Fitting a minibinder to the SCP domain of an Alternaria protein

The target is an SCP domain-containing protein from the fungus Alternaria, and the binder is a minibinder of 66 residues. The binder covers a continuous patch made of several pieces of the target. At one side is the loop from Glu62 to Thr70, which leads into a strand running from Phe71 to Pro77. At the other are the loop from Val110 to Gln117, with Trp112 prominent in it, and the start of the helix that follows, from Gly119 to Ile123. Asp128 and Tyr129 lie at the edge. The patch is mixed in character: greasy and aromatic at Leu66, Phe71, Trp112 and Tyr129, polar at His64 and His120, and acidic at Glu62 and Glu122.

The structures and the verdicts on binding below all come from computation; none has been measured in an experiment.

Target sequence: MTTTLTSTHTMPTLTTHPAIPSRDYMEIVNEWRAKLNMEALVHDPELETNAMDAVVAGNGAETHKLNPGTFGQVIAPGKLDTFEHVFVGGWLCEIPDLPGLGDVCASQSVGWNHNGQTGHAEILTSKDYARIGCALYADVWCCDLA

Starting design: MIFYFDFNAEELTEEEARELAERHLEADGYIIEEVDDPEIFPEPSFDDSGEDRPLVVRLAYRVRPR

A model of the two together, with the target as the first chain:
Amino acid sequence: MTTTLTSTHTMPTLTTHPAIPSRDYMEIVNEWRAKLNMEALVHDPELETNAMDAVVAGNGAETHKLNPGTFGQVIAPGKLDTFEHVFVGGWLCEIPDLPGLGDVCASQSVGWNHNGQTGHAEILTSKDYARIGCALYADVWCCDLA
Amino acid sequence: MIFYFDFNAEELTEEEARELAERHLEADGYIIEEVDDPEIFPEPSFDDSGEDRPLVVRLAYRVRPR
């Protein structure tokens, strides 16, 4: 349509436009929290700033950096278009038996090595956190929680 | 509640990491009730080779607000 020039991308491609990564990732976070029967996490711009500070400091490395206001932090490699693969495959699928994942980990874990750990999934499914903010820099995603 | 603080093992000793985490908790008014033994692990990797990943030291604290 011709809007062929206009309508299509209303979504997928345009919602991943660089200026709004926090909104796109928050939708993914809370869709999966809902599938896990957990309360939504609240977007926190200060946690997002803390996450950005960490990934900038790491500059391509998965480097933790603790800033005021953060009480949990998860890090993994990824790209702008892969947040769901990171969030689900890289982190949640550390515990593939979580009720609500169904069989998604059979495909989402492809390529991931969790190294025998479950701690990222434990943070992301903990009831002790209410807020989240995430950032991407130099092919590393980080989310900070509180 | 339980909070987790992760640090890169190559950058901080366990003692330095504990000092930072505990100062961080105290600054926000939490009272530390229990400290677990640290856990050491590599971060997740994609497209594979976890063998050379930097190690993380994870500190877990059971806390309550003041």

In the starting design, the binder's first strand, residues 1 to 8, supplies much of the interface. Phe3, Phe5 and Phe7 reach target residues Phe71, Tyr129 and Leu66, while Asn8 bonds to the target backbone at Glu62 and His64. The binder's first helix adds His24, Leu25 and Asp28 around Phe71. A loop from Glu43 to Asp47 covers the target's Trp112 side. Each mutant below is built on the working design, meaning the best one so far, and is compared with it.

The first mutant has lysine in place of Glu43. It is expected to reduce affinity by a large margin, and the working design stays as it was. Glu43 sits in the binder's loop, where its side chain hydrogen-bonds to the target's His64 and His120 and its backbone bonds to Asn115. It also lies near the target's Glu62, a like charge that might seem to invite a lysine. With the lysine, however, the model finds no dependable placement for the binder. The likely reason is that the acid facing the two histidines is gone.

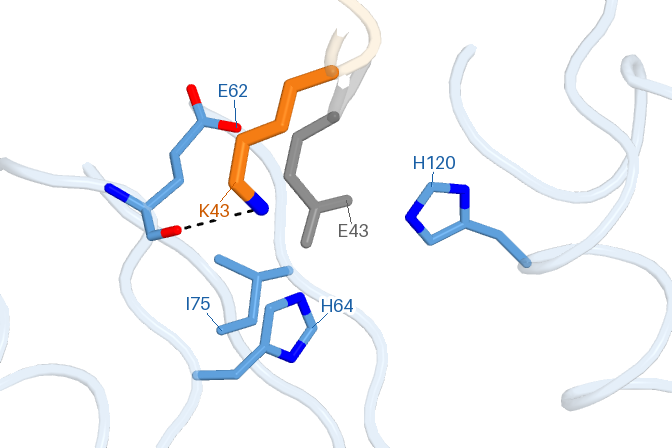
Lysine in place of Glu43, with the old side chain in gray, the new one in orange and target residues Glu62, His64, Ile75 and His120 in blue. These views use one predicted model apiece and draw its polar contacts as dashes; only those that persist from model to model count as bonds in the text.

Next comes leucine in place of Glu43. The predicted effect is again strongly negative, so this substitution is not kept. Leucine removes the like charge near the target's Glu62 without adding a new one, yet the binder's position becomes uncertain here too. Leucine also lacks the acid, and its side chain cannot hydrogen-bond to His64 or His120, which probably matters more than any relief at Glu62.

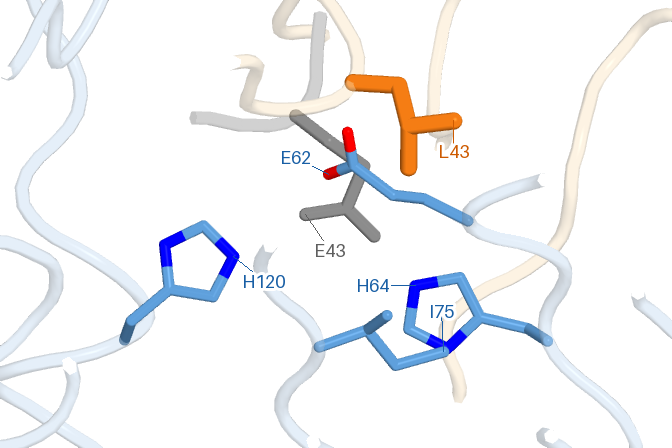
Leucine in place of Glu43, laid onto the earlier design's pose, with target residues Glu62, His64, Ile75 and His120.

The following mutant carries serine in place of Pro44. A large loss of affinity is predicted, and the working design is unchanged. Pro44 is the next residue along the binder's loop and rests against the target's Trp112 and His120. With serine there, the model cannot place the binder reliably. Serine lacks the proline ring, so it may fill the space against those two target residues less well.

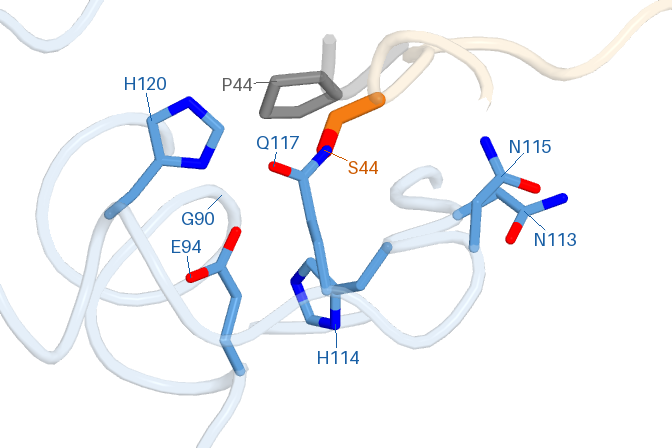
Serine in place of Pro44, with target residues Gly90, Glu94, Asn113, His114, Asn115, Gln117 and His120.

Three substitutions arrive together in the next mutant: glutamine in place of Tyr30, tyrosine in place of Phe41 and valine in place of Phe46. The combination is expected to reduce affinity greatly and is set aside. In the working design, Tyr30 touches the target's Phe71, Phe41 touches Gln117, and Phe46 fills a site formed by His85, Gly111 and Trp112. No trustworthy arrangement emerges for the mutant. Two of the three changes remove an aromatic ring that faces the target, which may contribute, but the result cannot be assigned to any one of them.

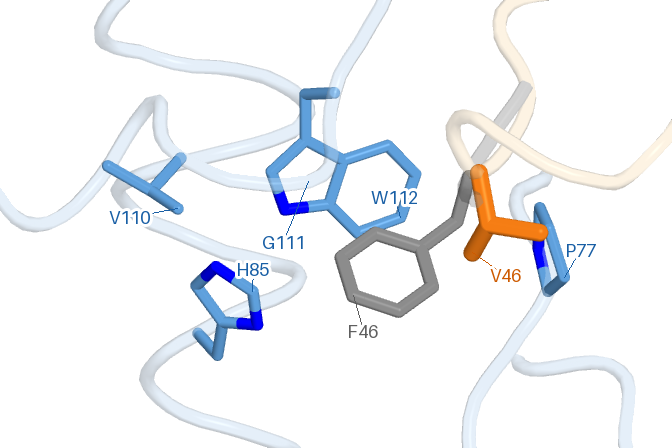
Valine in place of Phe46, with target residues Pro77, His85, Val110, Gly111 and Trp112.

Another triple mutant has phenylalanine in place of Glu39, arginine in place of Glu43 and glycine in place of Ser45. The predicted effect is negative, and large, so the working design stands. Glu39 has only marginal contact with the target's Gln117, whereas Ser45 pairs backbone to backbone with Asn113. The model again gives no clear pose. Arginine removes the acid at position 43, as lysine and leucine do, and that alone could be enough, though the other two changes are not tested separately.

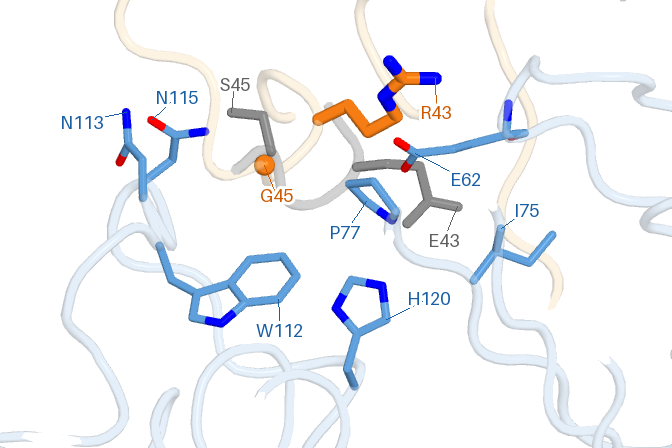
Arginine in place of Glu43 and glycine in place of Ser45, with target residues Glu62, Ile75, Pro77, Trp112, Asn113, Asn115 and His120.

The next mutant combines glutamate in place of Asp6, arginine in place of Leu25 and tyrosine in place of Arg53. It is expected to reduce affinity by a wide margin and is not adopted. Here the binder does keep a defined pose. Glu6 still touches the target's His64 and gains a hydrogen bond to it, and Arg25 exchanges contact with Phe71 for a hydrogen bond to the backbone of Thr70. Tyr53 finds no lasting partner, so the salt bridge from Arg53 to the target's Glu62 is lost. In the first strand, Phe3 leaves Tyr129, Phe5 leaves Phe71, and the backbone bond from Tyr4 to Tyr129 breaks, while Met1 moves onto Phe71. Trading the greasy Leu25 and the charged Arg53 may both cost something, but their shares cannot be separated.

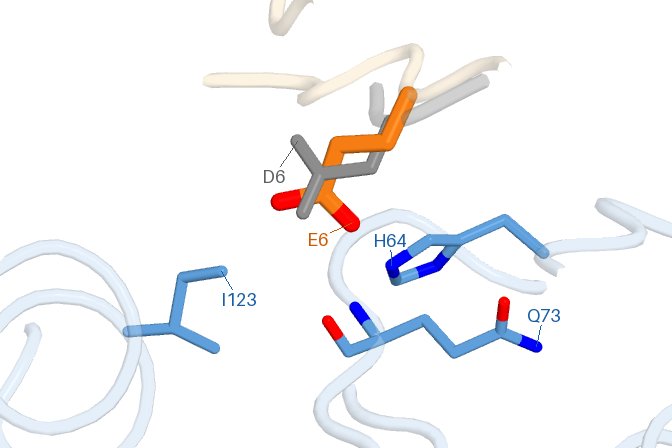
Glutamate in place of Asp6, with target residues His64, Gln73 and Ile123.

Then come arginine in place of Met1, phenylalanine in place of Ile2 and arginine in place of Glu43. This mutant, too, has a strongly negative predicted effect, and nothing is carried forward. Met1 touches the target's Asp128 in the working design, and Ile2 bonds to the same residue through its backbone. An arginine near Asp128 might look attractive on charge alone, but the model does not settle on a pose that would show whether the two meet. The loss of the acid at position 43 is a plausible contributor, since every mutant without it has fared badly so far.

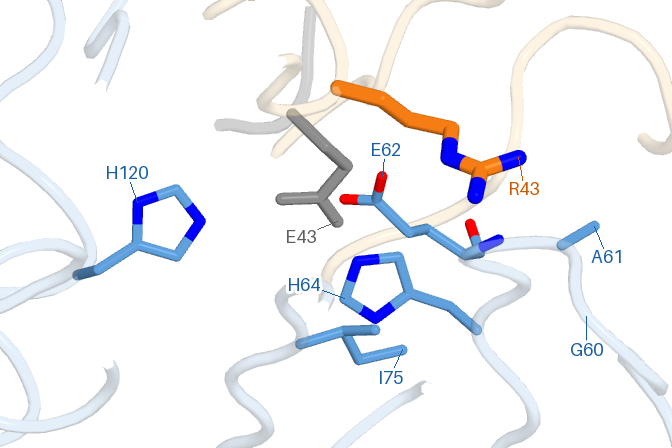
Arginine in place of Glu43, laid onto the earlier design's pose, with target residues Gly60, Ala61, Glu62, His64, Ile75 and His120.

A single substitution follows: threonine in place of Asp6. It is expected to enhance affinity, and this mutant becomes the working design. Position 6 lies in the binder's first strand beside the target's His64. Asp6 only touches that histidine, while Thr6 touches it and hydrogen-bonds to it as well. Elsewhere, binder Arg58 gives up its contact with Gly119 and forms a salt bridge with the target's Glu122. A small, uncharged side chain that can still hydrogen-bond appears to suit this spot, though the change at Arg58 may share in the gain.

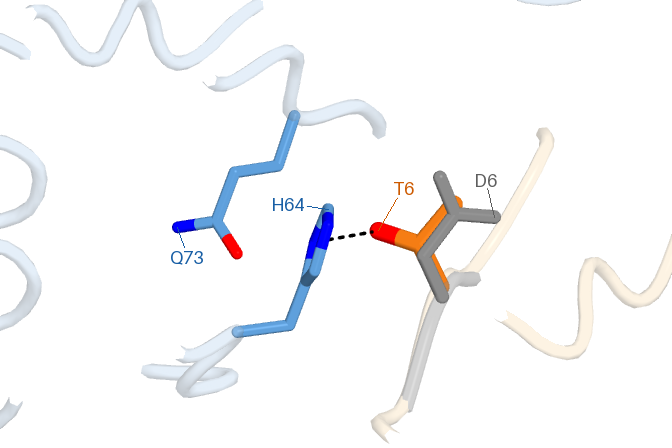
Threonine in place of Asp6, with target residues His64 and Gln73.

On this new background, the next mutant places valine in place of Pro44. The predicted loss of affinity is large, and the working design keeps its proline. Val44 still reaches Trp112 and His120 and even adds contacts with Ala76 and His114 of the target. The losses are farther away: Phe7 and His24 both leave Leu66, and His24 drops its hydrogen bond to the backbone of Thr70, while Leu20 moves onto Leu66. Local contacts therefore do not explain the result. Valine, like serine, lacks the proline ring, which may be what this position needs.

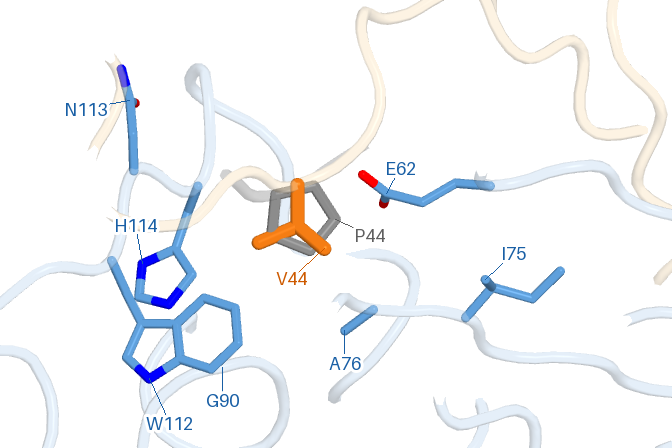
Valine in place of Pro44, with target residues Glu62, Ile75, Ala76, Gly90, Trp112, Asn113 and His114.

The next combination is leucine in place of Asp28, tryptophan in place of Phe46 and asparagine in place of Asp47. Affinity is expected to fall sharply, and the mutant is dropped. Asp28 touches the target's Phe71, Phe46 sits among His85, Gly111 and Trp112, and Asp47 pairs with Gly111 through its backbone. The binder's placement is lost in the model. Tryptophan is larger than phenylalanine and may be too bulky for the site, but the other two changes could also be responsible.

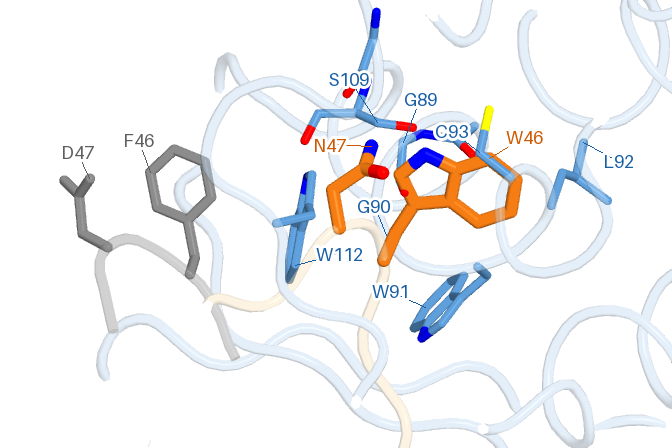
Tryptophan in place of Phe46 and asparagine in place of Asp47, laid onto the earlier design's pose, with target residues Val88 to Cys93, Gln108, Ser109 and Trp112.

Aspartate in place of Asn8, leucine in place of Phe41 and tyrosine in place of Phe46 make up the following mutant. Its predicted effect is strongly negative, and the working design does not change. Asn8 hydrogen-bonds through its side chain to the target backbone at Glu62 and His64, and Phe41 now touches both Gln117 and His120. The model offers no convincing pose for the triple mutant. Aspartate would bring negative charge close to the target's Glu62, a reasonable suspect, yet nothing here isolates it.

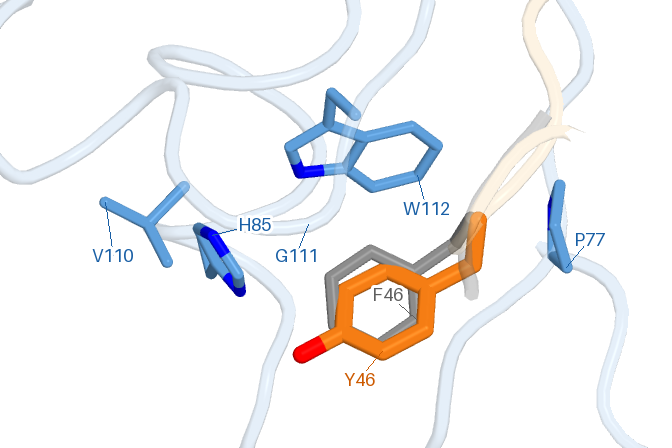
Tyrosine in place of Phe46, with target residues Pro77, His85, Val110, Gly111 and Trp112.

Another triple mutant holds phenylalanine in place of Tyr4, histidine in place of Asp28 and tyrosine in place of Phe41. Together they are expected to enhance affinity, and all three enter the working design. Phe4 keeps its contact with the target's Ile123 and its backbone bond to Tyr129, losing only side-chain contact with Tyr129. His28 stays on Phe71, adds Pro68 and hydrogen-bonds to the backbone of Gly69. Tyr41 keeps Gln117 but leaves His120. Thr6 also gains a hydrogen bond to the backbone of Gln73. The new contacts at His28 make it a candidate for the benefit, but the three changes are never tested apart.

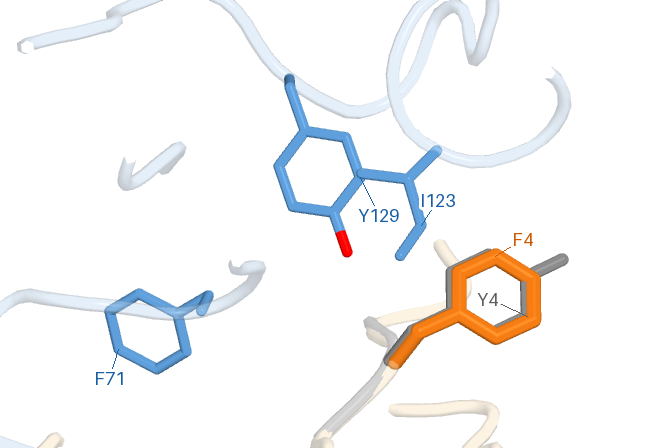
Phenylalanine in place of Tyr4, with target residues Phe71, Ile123 and Tyr129.

The next mutant has leucine in place of Phe7, aspartate in place of Glu11 and serine in place of Leu20. It is expected to reduce affinity, clearly though less severely than many of the others, and the working design remains. Phe7 rests on the target's Leu66, and Leu7 has only faint contact with Leu66 and His64. Glu11 and Leu20 had little contact to begin with. Thr6 exchanges its side-chain hydrogen bonds for a backbone bond to His64, and Arg58 shifts from bonding to the Gly119 backbone to touching that residue. The smaller, non-aromatic side chain at position 7 is a likely weakness.

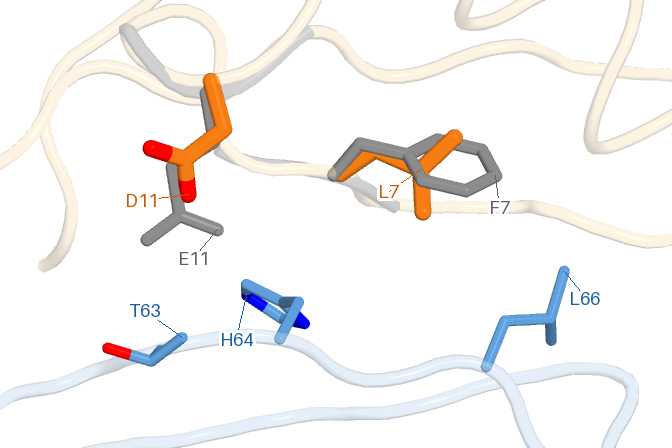
Leucine in place of Phe7 and aspartate in place of Glu11, with target residues Thr63, His64 and Leu66.

Leucine in place of Phe7 now appears by itself. The predicted effect is negative, again plainly, and phenylalanine stays. The contact with the target's Leu66 thins out just as before, Thr6 changes its bonds in the same way, and Asn8 loses its hydrogen bond to the backbone of Glu62. This substitution is therefore enough to weaken the modelled binding without help from positions 11 or 20, probably because leucine covers less of Leu66 than an aromatic ring does.

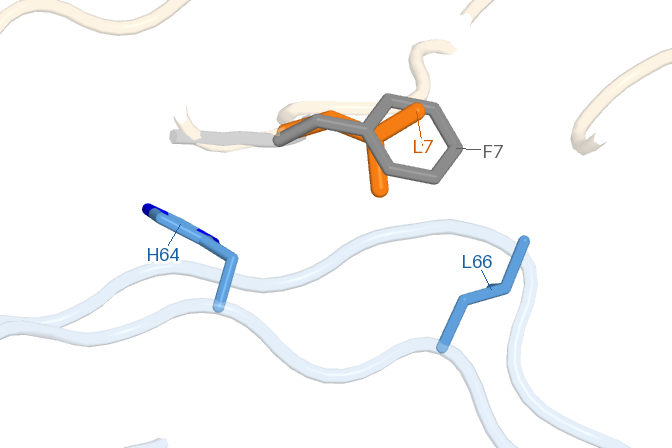
Leucine in place of Phe7, with target residues His64 and Leu66.

The mutant after that brings together phenylalanine in place of Tyr41, threonine in place of Ser45 and aspartate in place of Val56. It is expected to reduce affinity, and none of the three is retained. Their own contacts hardly change: Phe41 still touches Gln117, Thr45 still pairs with the Asn113 backbone, and Asp56 stays at the fringe of His64. The losses are the side-chain hydrogen bonds from Thr6 to His64 and Gln73 and from Arg58 to the backbone of Gly119. The contacts at the changed positions do not explain the drop.

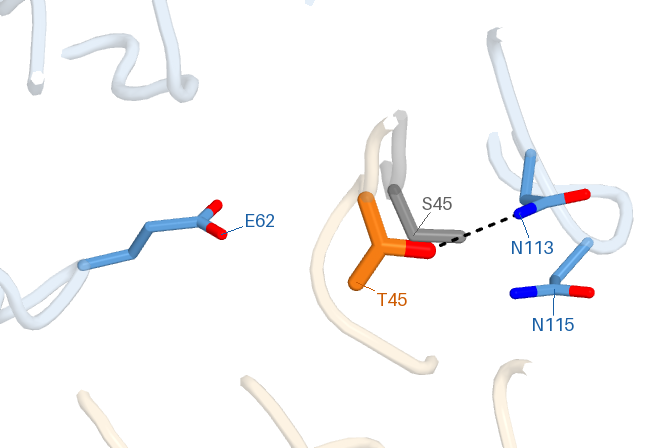
Threonine in place of Ser45, with target residues Glu62, Asn113 and Asn115.

Alanine in place of Phe3 is next. A large reduction in affinity is predicted, and the working design keeps Phe3. The phenylalanine spans the target's Phe71 and Tyr129, whereas Ala3 touches only Phe71. Met1 moves onto Phe71 and Phe4 gains a backbone pairing there, but neither makes up the difference. The simplest reading is that alanine is too small to cover this aromatic pair.

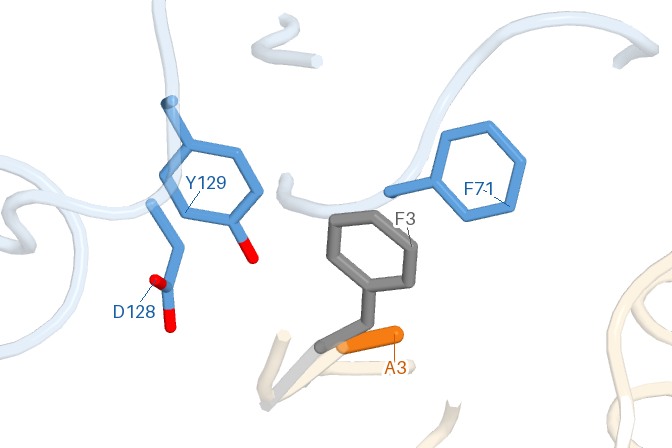
Alanine in place of Phe3, with target residues Phe71, Asp128 and Tyr129.

In the next mutant, lysine takes the place of Ile2. Predicted affinity is essentially unchanged, so the working design stays as it is. Position 2 bonds to the target's Asp128 through its backbone, and lysine preserves that bond. Its positive charge forms no recorded salt bridge with Asp128. Thr6 loses both of its side-chain hydrogen bonds here without a net penalty, a caution against reading too much into those bonds alone.

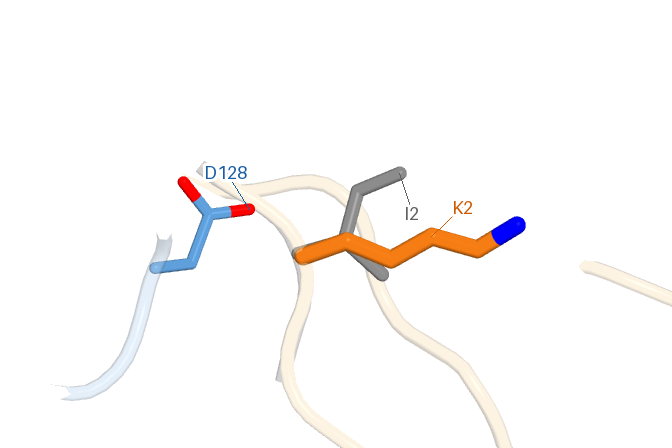
Lysine in place of Ile2, with target residue Asp128.

The best design overall is therefore the one with phenylalanine at position 4, threonine at 6, histidine at 28 and tyrosine at 41. It is predicted to bind better than the starting design.

Final design: MIFFFTFNAEELTEEEARELAERHLEAHGYIIEEVDDPEIYPEPSFDDSGEDRPLVVRLAYRVRPR

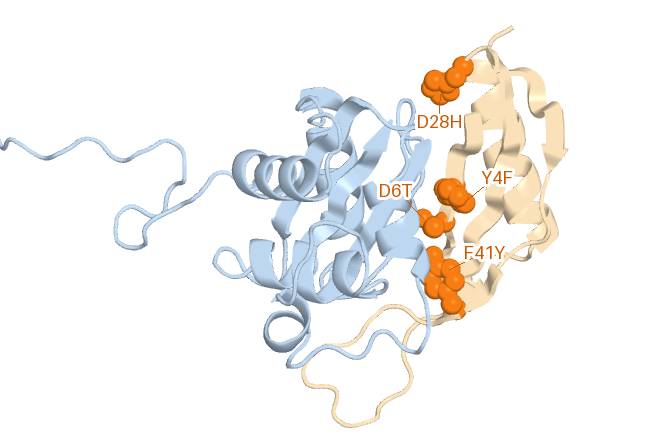
The whole final complex, with the target in pale blue, the binder in pale orange and the side chains that differ from the start as orange spheres.

What the predictions favor on this target is an aromatic first strand joined to a precisely built loop. Position 3 needs a large aromatic side chain for the target's Phe71 and Tyr129, and position 7 needs one for Leu66; trimming either is costly. Between them, position 6 does well with a small, neutral, polar side chain beside His64. Position 2 is tolerant, at least of lysine, because its contact runs through the backbone.

In the loop, position 43 calls for glutamate facing His64 and His120. Lysine and leucine each fail there alone, and arginine fails in company, so the nearby Glu62 is no reason to remove the acid. Position 44 calls for proline against Trp112, since both serine and valine are predicted to do much worse. Phenylalanine at 46 looks worth keeping, as valine, tryptophan and tyrosine all appear in poor mutants, but always alongside other changes.

The evidence is softer elsewhere. Histidine at 28, near Pro68, Phe71 and the Gly69 backbone, is promising but arrives with phenylalanine at 4 and tyrosine at 41. Keeping Arg53 opposite Glu62 and Asn8 at the Glu62 and His64 backbone is sensible, although neither has been tested alone. Above all, gaining contacts is no guarantee of a better design: valine at 44 touches more of the target nearby and is still predicted to bind far less well.